# Side-chain preferences of a minibinder against a Niallia DNA-binding protein

A leucine on a helix of the target, a DNA-binding protein from Niallia, lay where two helices of a 91-residue minibinder came together. Beside it, the target's N-terminal strand paired with the binder's third strand. All structures were computer models, and every binding outcome was predicted from them rather than measured.

Target sequence: MISISNEKELRSYIQDQLLFTSEAAELLECSRQAISLAVKNGTLEPVKDTGKERLFLRSDINAYKERRSRK

Starting binder: SSDDESEEELKERFQLLVAAMIRRLKKKASPEEIENIRRVAAIIFKLFLNGGKAEPVKVEFRFDNGSTLTISLENGKLTLKAEPAKKKKKN

Here is the predicted structure of the unmutated complex.
């Protein structure tokens, strides 16, 4: 459960939950190229993917990280 | 201008987050289900930005697998609650 009291808190929460490619790469400790390959291969799915912007859900990145770590 | 773009972007990103939460709660939500909830999310987003003058709003979405998503606005606070499906329905 998440409780948000103003626009700044909402912005902060969304920025924490929706990651740009560079932020996802930092979490996964890999290159941006590795993330682009994972997207192309279908092993990682962005929640938004346009020519201007690609966004990932933090929980999807964490789940991908766990799947990778089990090996 | 980035602040103005940021408000419309903030709305879109809130809707993206809600849609992503639905996909995590329900294996295959229909496009219609997702669109309806995105529309509700946009309405609540606008009410939230009005500074919480609006009467309390609580919307609970219950999916066929037993999971729920609740979006509420009360006393100027926006609350998001996602409850995953239980292993089995009780029946």

Each mutant was compared with its parent, the best design up to that point. Substitutions always refer to the binder.

## The first helix and the paired strand

The E7Q/T79I mutant was predicted to engage the target more strongly than the starting binder did. On helix 1, binder Glu7 had made no steady contact, whereas Gln7 hydrogen-bonded to the target's own Glu7, plausibly helped by the removal of a like charge. On strand 3, Ile79 lay against target Met1 as threonine had, but with a more hydrophobic surface. Both substitutions were carried forward, and this mutant became the parent.

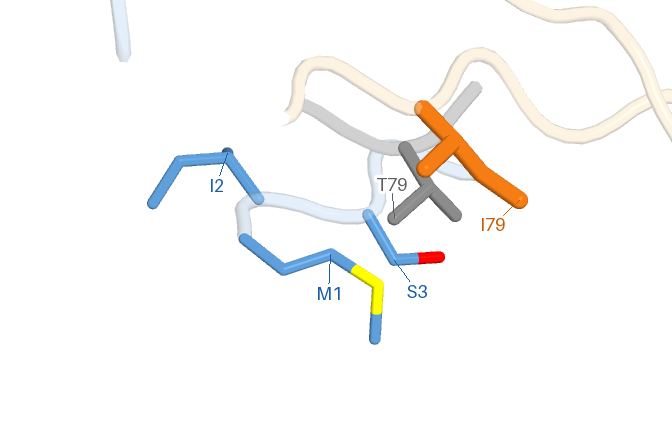
T79I beside target Met1, Ile2 and Ser3, with the old side chain in gray, the new one in orange and target residues in blue. The close-ups each come from a single predicted structure, whose polar contacts are dashed; only those that persist from model to model count as bonds in the text.

Adding A20M and K77M brought a large predicted loss of binding. Binder Ala20 on helix 1 had nestled against target Val47 and Leu57, while Lys77 on strand 3 only grazed target Ser3, Ile4 and Ser5. The mutant could not be placed reliably on the target. Crowding by Met20 was a likely cause, since other replacements of Lys77 proved acceptable.

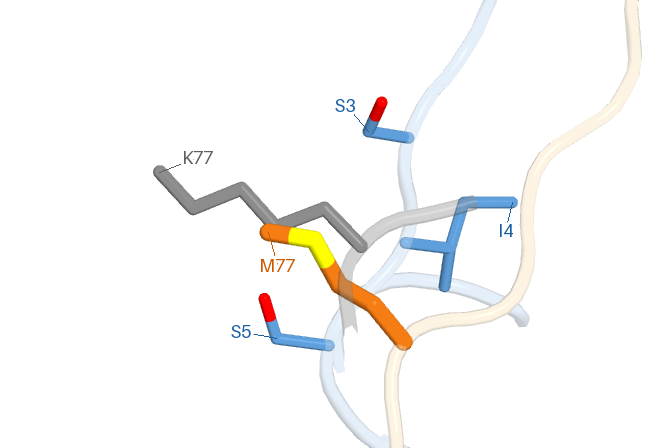
K77M beside target Ser3, Ile4 and Ser5.

With R13E and R24V, both on helix 1, predicted affinity fell. Binder Arg13 had contacted target Ile14 and Leu18 and formed a salt bridge with Glu53. Glutamate retained the Ile14 contact but set a negative charge near Glu53. Val24 gave up the salt bridge to target Asp60 and only brushed Leu57 and Ser59. The binder's Gln7 hydrogen bond also disappeared.

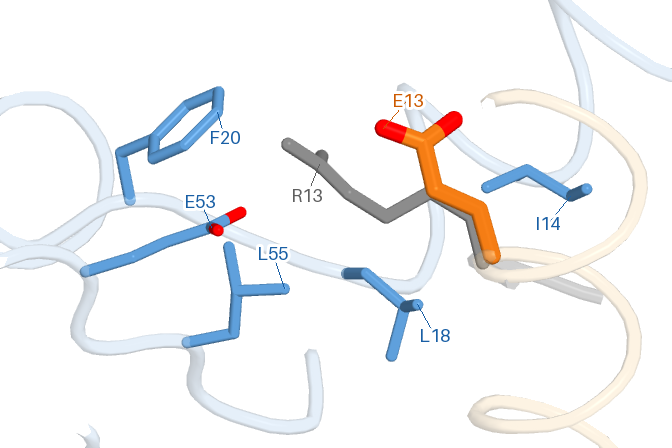
R13E with target Ile14, Leu18, Phe20, Glu53 and Leu55.

## The target's N-terminal segment

The F48L/L78V mutant bound far more weakly than the parent in the prediction. Binder Phe48 on helix 2 had spanned target Ile4, Ser5, Asn6 and Leu10, and leucine no longer reached Leu10. On strand 3, Val78 kept the backbone hydrogen bond to target Ile4 but likewise lost Leu10. The smaller side chains probably left this hydrophobic cluster underfilled.

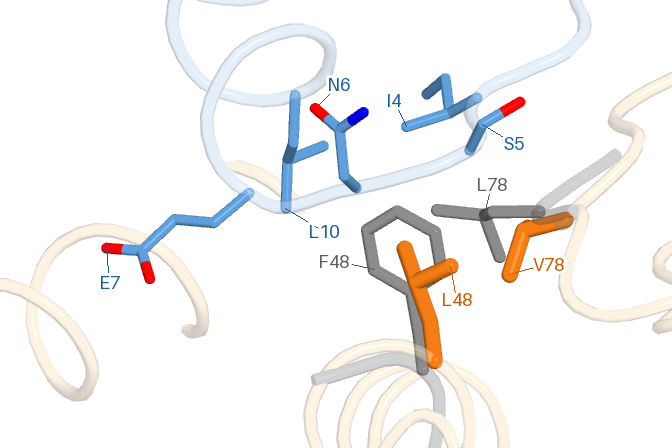
F48L and L78V with target Ile4, Ser5, Asn6, Glu7 and Leu10.

Introducing R24D and L80N led to a steep loss of computed binding. Binder Asp24 made no steady contact, replacing the partner of target Asp60 with a like charge. Asn80 preserved the backbone hydrogen bond to target Ile2, though an amide would be a poor neighbor for that hydrocarbon side chain. Binder Phe14 also drew away from target Leu10 and Ile14.

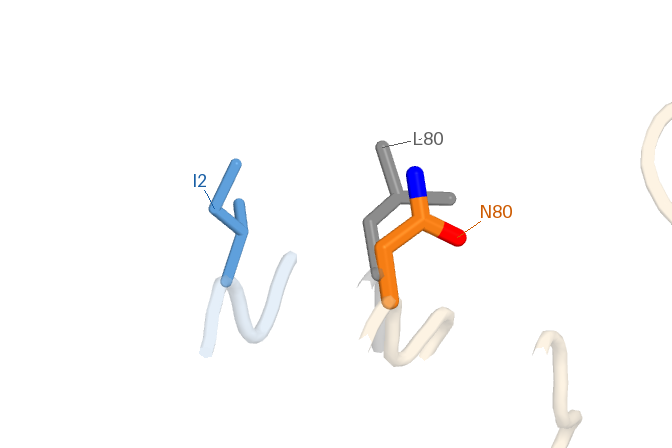
L80N beside target Ile2.

L49V with L78M left predicted affinity about where it was. On helix 2, binder Val49 rested against target Glu7 as leucine had. Met78 kept the backbone hydrogen bond and the contact with target Leu10, and also leaned on Ile4. A long, flexible hydrophobic side chain apparently could stand in for leucine here. The parent was retained.

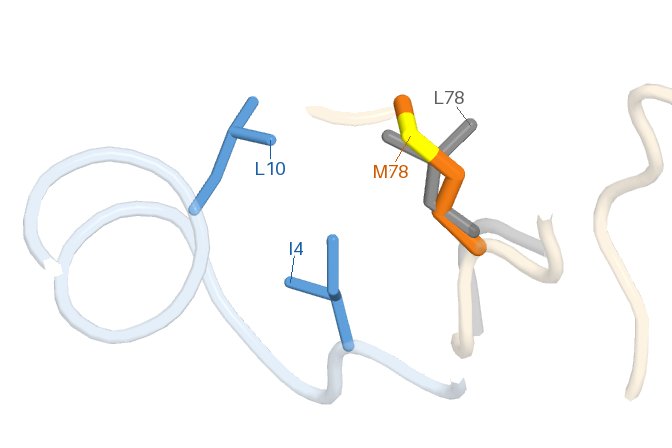
L78M with target Ile4 and Leu10.

The Q7H/K77N mutant was modelled to engage the target about as strongly as the parent did. Binder His7 maintained the hydrogen bond to target Glu7 and also lay against it, and Asn77 gained a hydrogen bond to target Ser5. Binder Phe14, however, lost target Ile14. With no net benefit, neither substitution was kept.

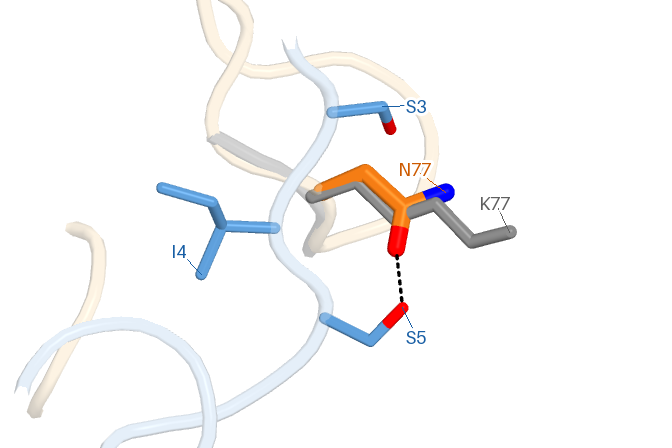
K77N beside target Ser3, Ile4 and Ser5.

## The Asp60 edge and the strand's surroundings

When the binder took on R24Y and G76L, predicted binding declined. Tyr24 found no steady contact to replace the salt bridge with target Asp60. Leu76, in the loop before strand 3, merely skimmed target Ile4 and Ser5, as glycine had, so its bulk bought no new packing. Binder Phe14 lost target Leu10 and Ile14.

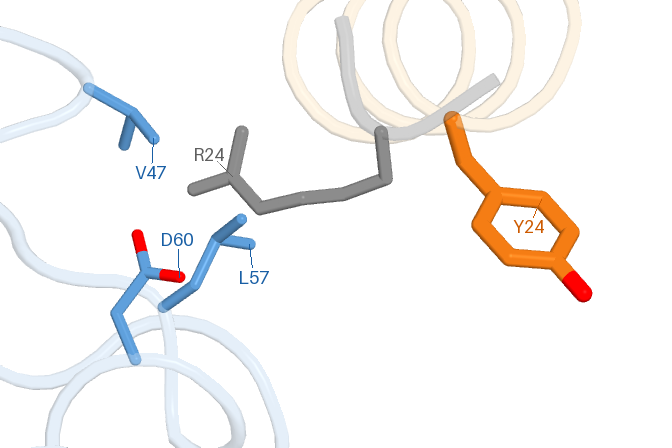
R24Y with target Val47, Leu57 and Asp60.

R24M with L49K neither raised nor lowered computed affinity appreciably, and the parent stayed. Binder Met24 exchanged the salt bridge for packing against target Leu57, while Lys49 lost steady contact with target Glu7. Binder Leu17 picked up target Gln17 and Leu18, and binder Arg23 hydrogen-bonded to the backbone of target Glu45. These gains may have offset the losses.

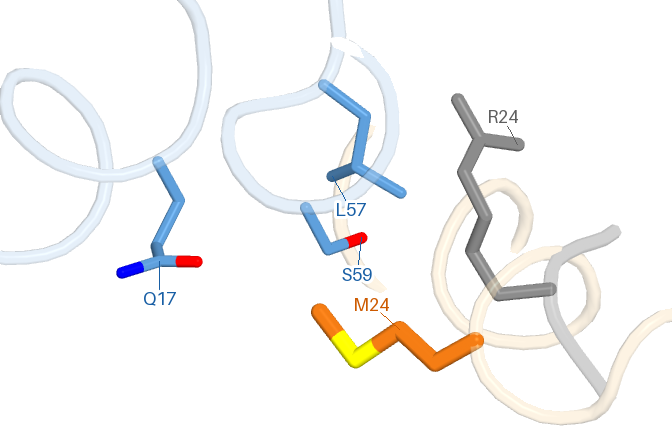
R24M with target Gln17, Leu57 and Ser59, with the old binder laid onto the new pose.

The K77H/L80A mutant was expected to hold the target less strongly than the parent did. Binder His77 settled against target Ser5, and Ala80 touched target Ile2 while keeping its backbone hydrogen bond. These local contacts did not explain the decline. Farther away, binder Gln7 lost its hydrogen bond and Phe14 its packing, suggesting a shift in helix 1.

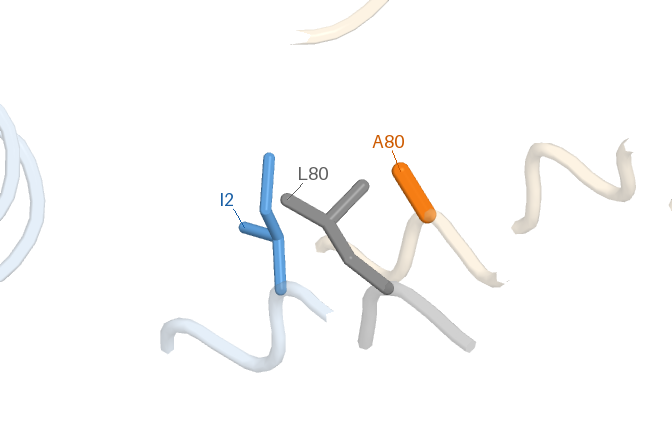
L80A beside target Ile2.

Adding F48H and G76I resulted in a large loss of predicted binding. Binder His48 made only glancing contact with target Ile4, Ser5 and Asn6 and none with Leu10, while Ile76 scarcely reached target Ser5. Binder Leu78 also let go of target Leu10. The smaller, more polar ring was probably ill suited to the hydrophobic cluster.

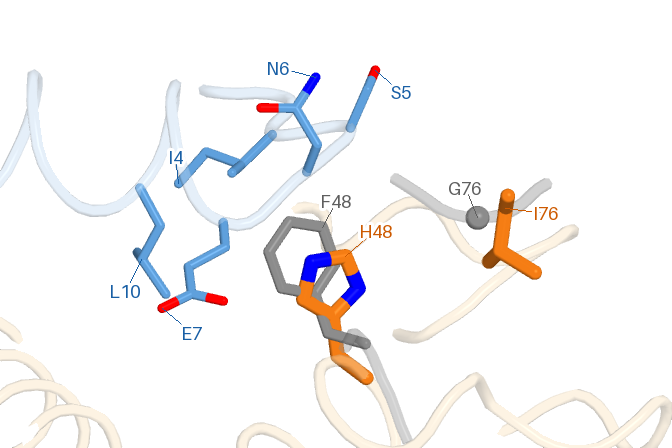
F48H and G76I with target Ile4, Ser5, Asn6, Glu7 and Leu10.

## The central target helix

R13L with D64K lowered the modelled affinity. Binder Leu13 still met target Ile14 but lost Leu18 and the salt bridge to Glu53. Binder position 64, in a loop, made no steady contact with either side chain. Together with the R13E result, this suggested that arginine served both as a long packing surface and as a positive charge.

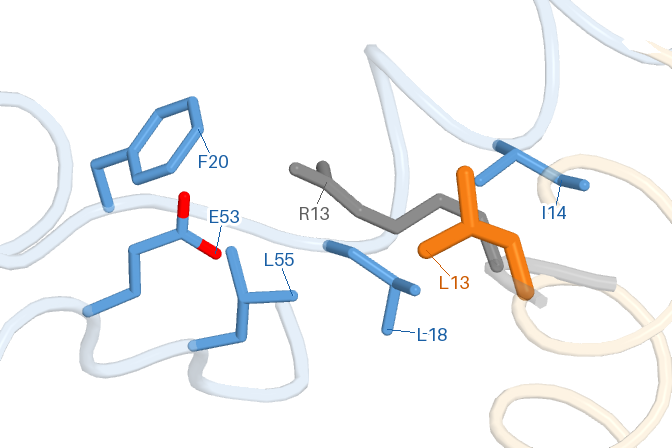
R13L with target Ile14, Leu18, Phe20, Glu53 and Leu55.

The L49S/L78R mutant was predicted to engage the target far less strongly than the parent did, and its position on the target was uncertain. Binder Leu49 had contacted target Glu7, and Leu78 had contacted target Leu10. Position 49 had accepted both valine and lysine, so a charge forced into the cluster at position 78 seemed the likelier cause.

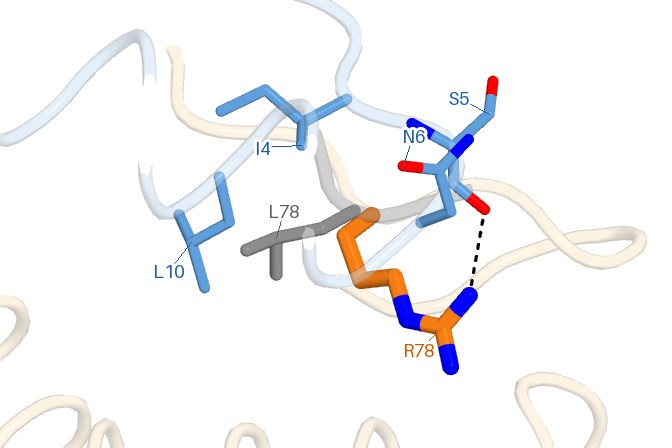
L78R with target Ile4, Ser5, Asn6 and Leu10.

Combining R24V with F48Q caused a severe loss of computed binding, and no dependable model of the complex emerged. The substitutions removed the binder's charged partner for target Asp60 and its aromatic cover over target Ile4 and Leu10. R24V had appeared in a milder decline, which suggested that the polar Gln48 added substantial harm.

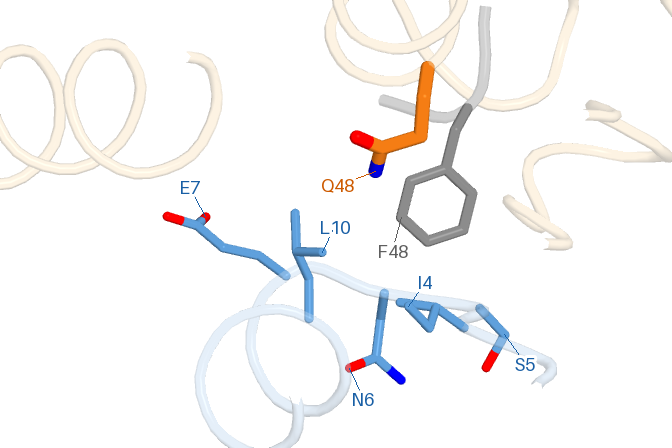
F48Q with target Ile4, Ser5, Asn6, Glu7 and Leu10.

With L10Q and K77N, predicted affinity dropped sharply. Binder Leu10 on helix 1 had fitted against target Glu7, Leu10 and Arg11, and the mutant had no well-defined binding position. Because K77N had been tolerated alongside Q7H, suspicion fell on the amide introduced into this leucine-to-leucine contact.

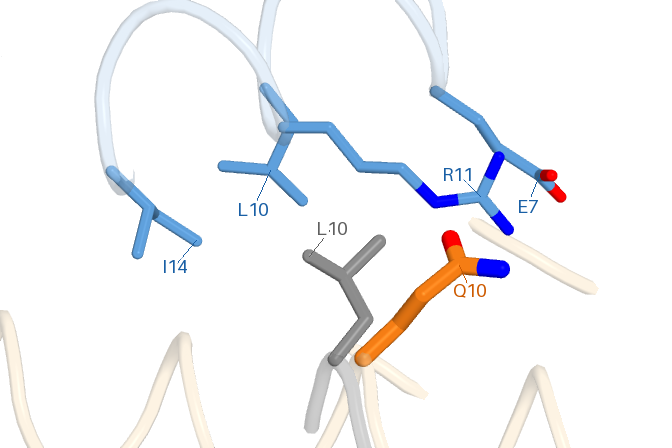
L10Q with target Glu7, Leu10, Arg11 and Ile14.

## The Leu57 patch and the strand edge

The R24Q/L49E mutant engaged the target less strongly than the parent in the prediction. Binder Gln24 lay against target Leu57 and hydrogen-bonded to Ser59 and Asp60, but could not form a salt bridge. Glu49 lost contact with target Glu7, possibly through charge repulsion, and neighboring binder Phe48 slipped off target Ile4.

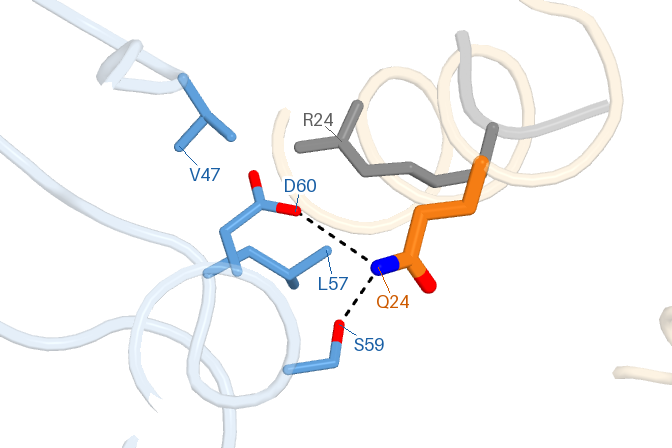
R24Q with target Val47, Leu57, Ser59 and Asp60.

Introducing L17A and R24M produced a large predicted loss of binding, leaving the binder without a reliable placement. Binder Leu17, midway along helix 1, had rested on target Tyr13, which alanine would struggle to reach. R24M had been tolerated alongside L49K, so the truncation at position 17 was the more probable cause.

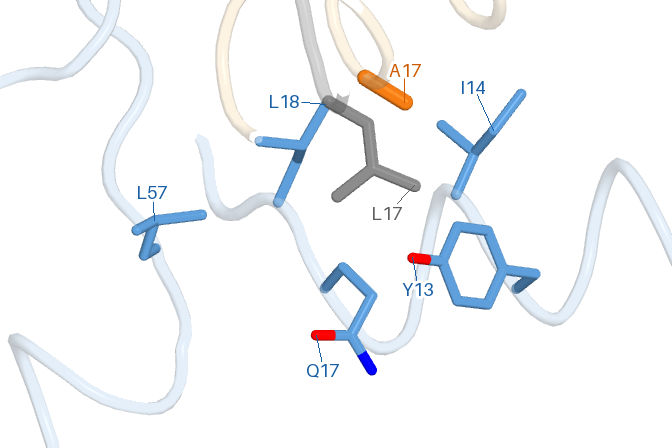
L17A with target Tyr13, Ile14, Gln17, Leu18 and Leu57.

D3L with K77R raised the predicted affinity. Position 3, in the binder's N-terminal loop, made no steady contact before or after, and Arg77 grazed target Ser3, Ile4 and Ser5 much as lysine had. The contacts at these positions therefore did not explain the gain. Both substitutions were carried forward into a new parent.

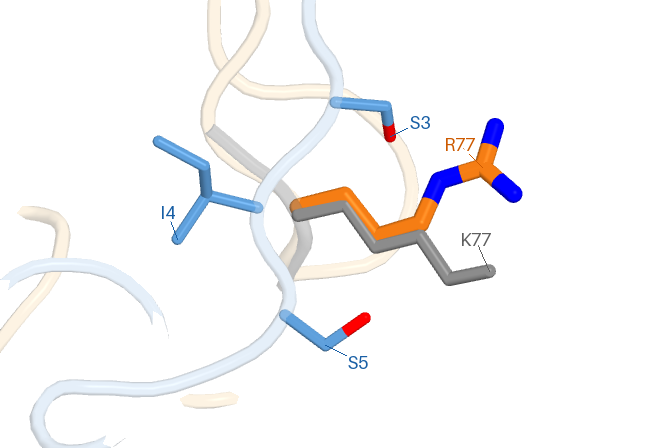
K77R beside target Ser3, Ile4 and Ser5.

The R24F/F48H mutant was computed to bind far more weakly than this parent and could not be positioned with confidence. In the parent, binder Arg24 lay against target Leu57 and Ser59, hydrogen-bonded to Ser59 and formed the salt bridge with Asp60. Phenylalanine could supply neither polar interaction, and histidine again replaced the Phe48 ring that had covered target Leu10.

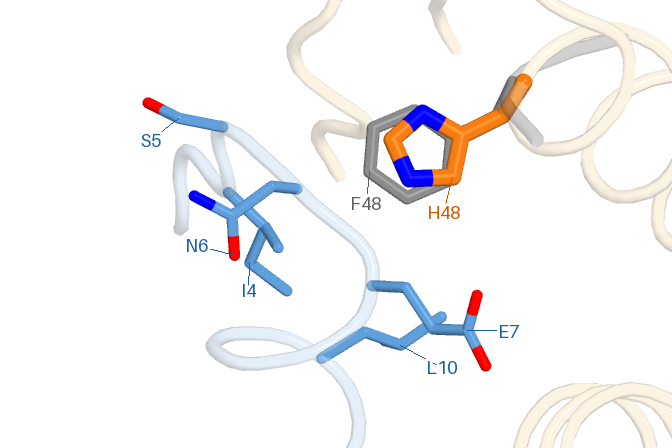
F48H with target Ile4, Ser5, Asn6, Glu7 and Leu10, with the mutant laid onto the earlier design's pose.

## The interface as a whole

The best design carried D3L, E7Q, K77R and T79I. Its interface was modelled with confidence, and it was predicted to bind far better than the starting binder.

Final binder: SSLDESQEELKERFQLLVAAMIRRLKKKASPEEIENIRRVAAIIFKLFLNGGKAEPVKVEFRFDNGSTLTISLENGRLILKAEPAKKKKKN

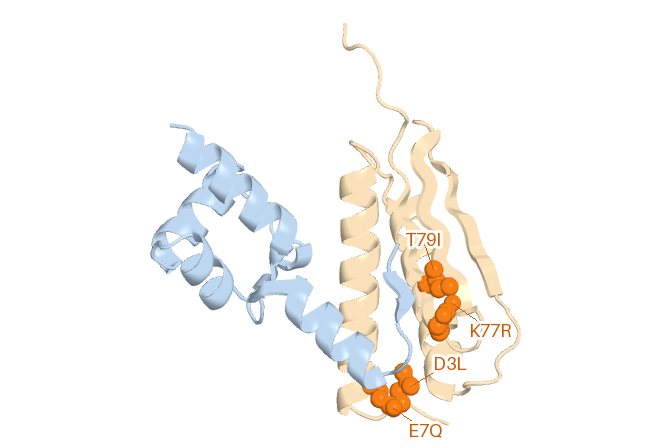
The final complex, with the target in pale blue, the binder in pale orange and side chains that differ from the start as orange spheres.

Because substitutions came in pairs, preferences at single positions remained inferences. The predictions favored a hydrophobic cluster around target Leu10, built from binder Leu10, Phe14, Phe45, Phe48 and a leucine or methionine at position 78. Every replacement of Phe48 accompanied a large predicted loss. They also favored binder Leu17 against target Tyr13 and the small Ala20 against target Val47 and Leu57. Along strand 3, binder residues 78 and 80 paired with the backbone of target Ile4 and Ile2, with leucine preferred at 80 and Ile79 beside target Met1.

Around this core, the predictions favored partners for the target's acidic residues: binder Arg13 for Glu53, a neutral hydrogen-bond donor at position 7 for Glu7, and Arg24 for Asp60, although methionine was tolerated there in one pairing. Binder positions 49 and 77 allowed more variety. The changes to avoid were smaller or polar side chains in the hydrophobic core, added bulk at position 20, and negative charges facing the target's carboxylates.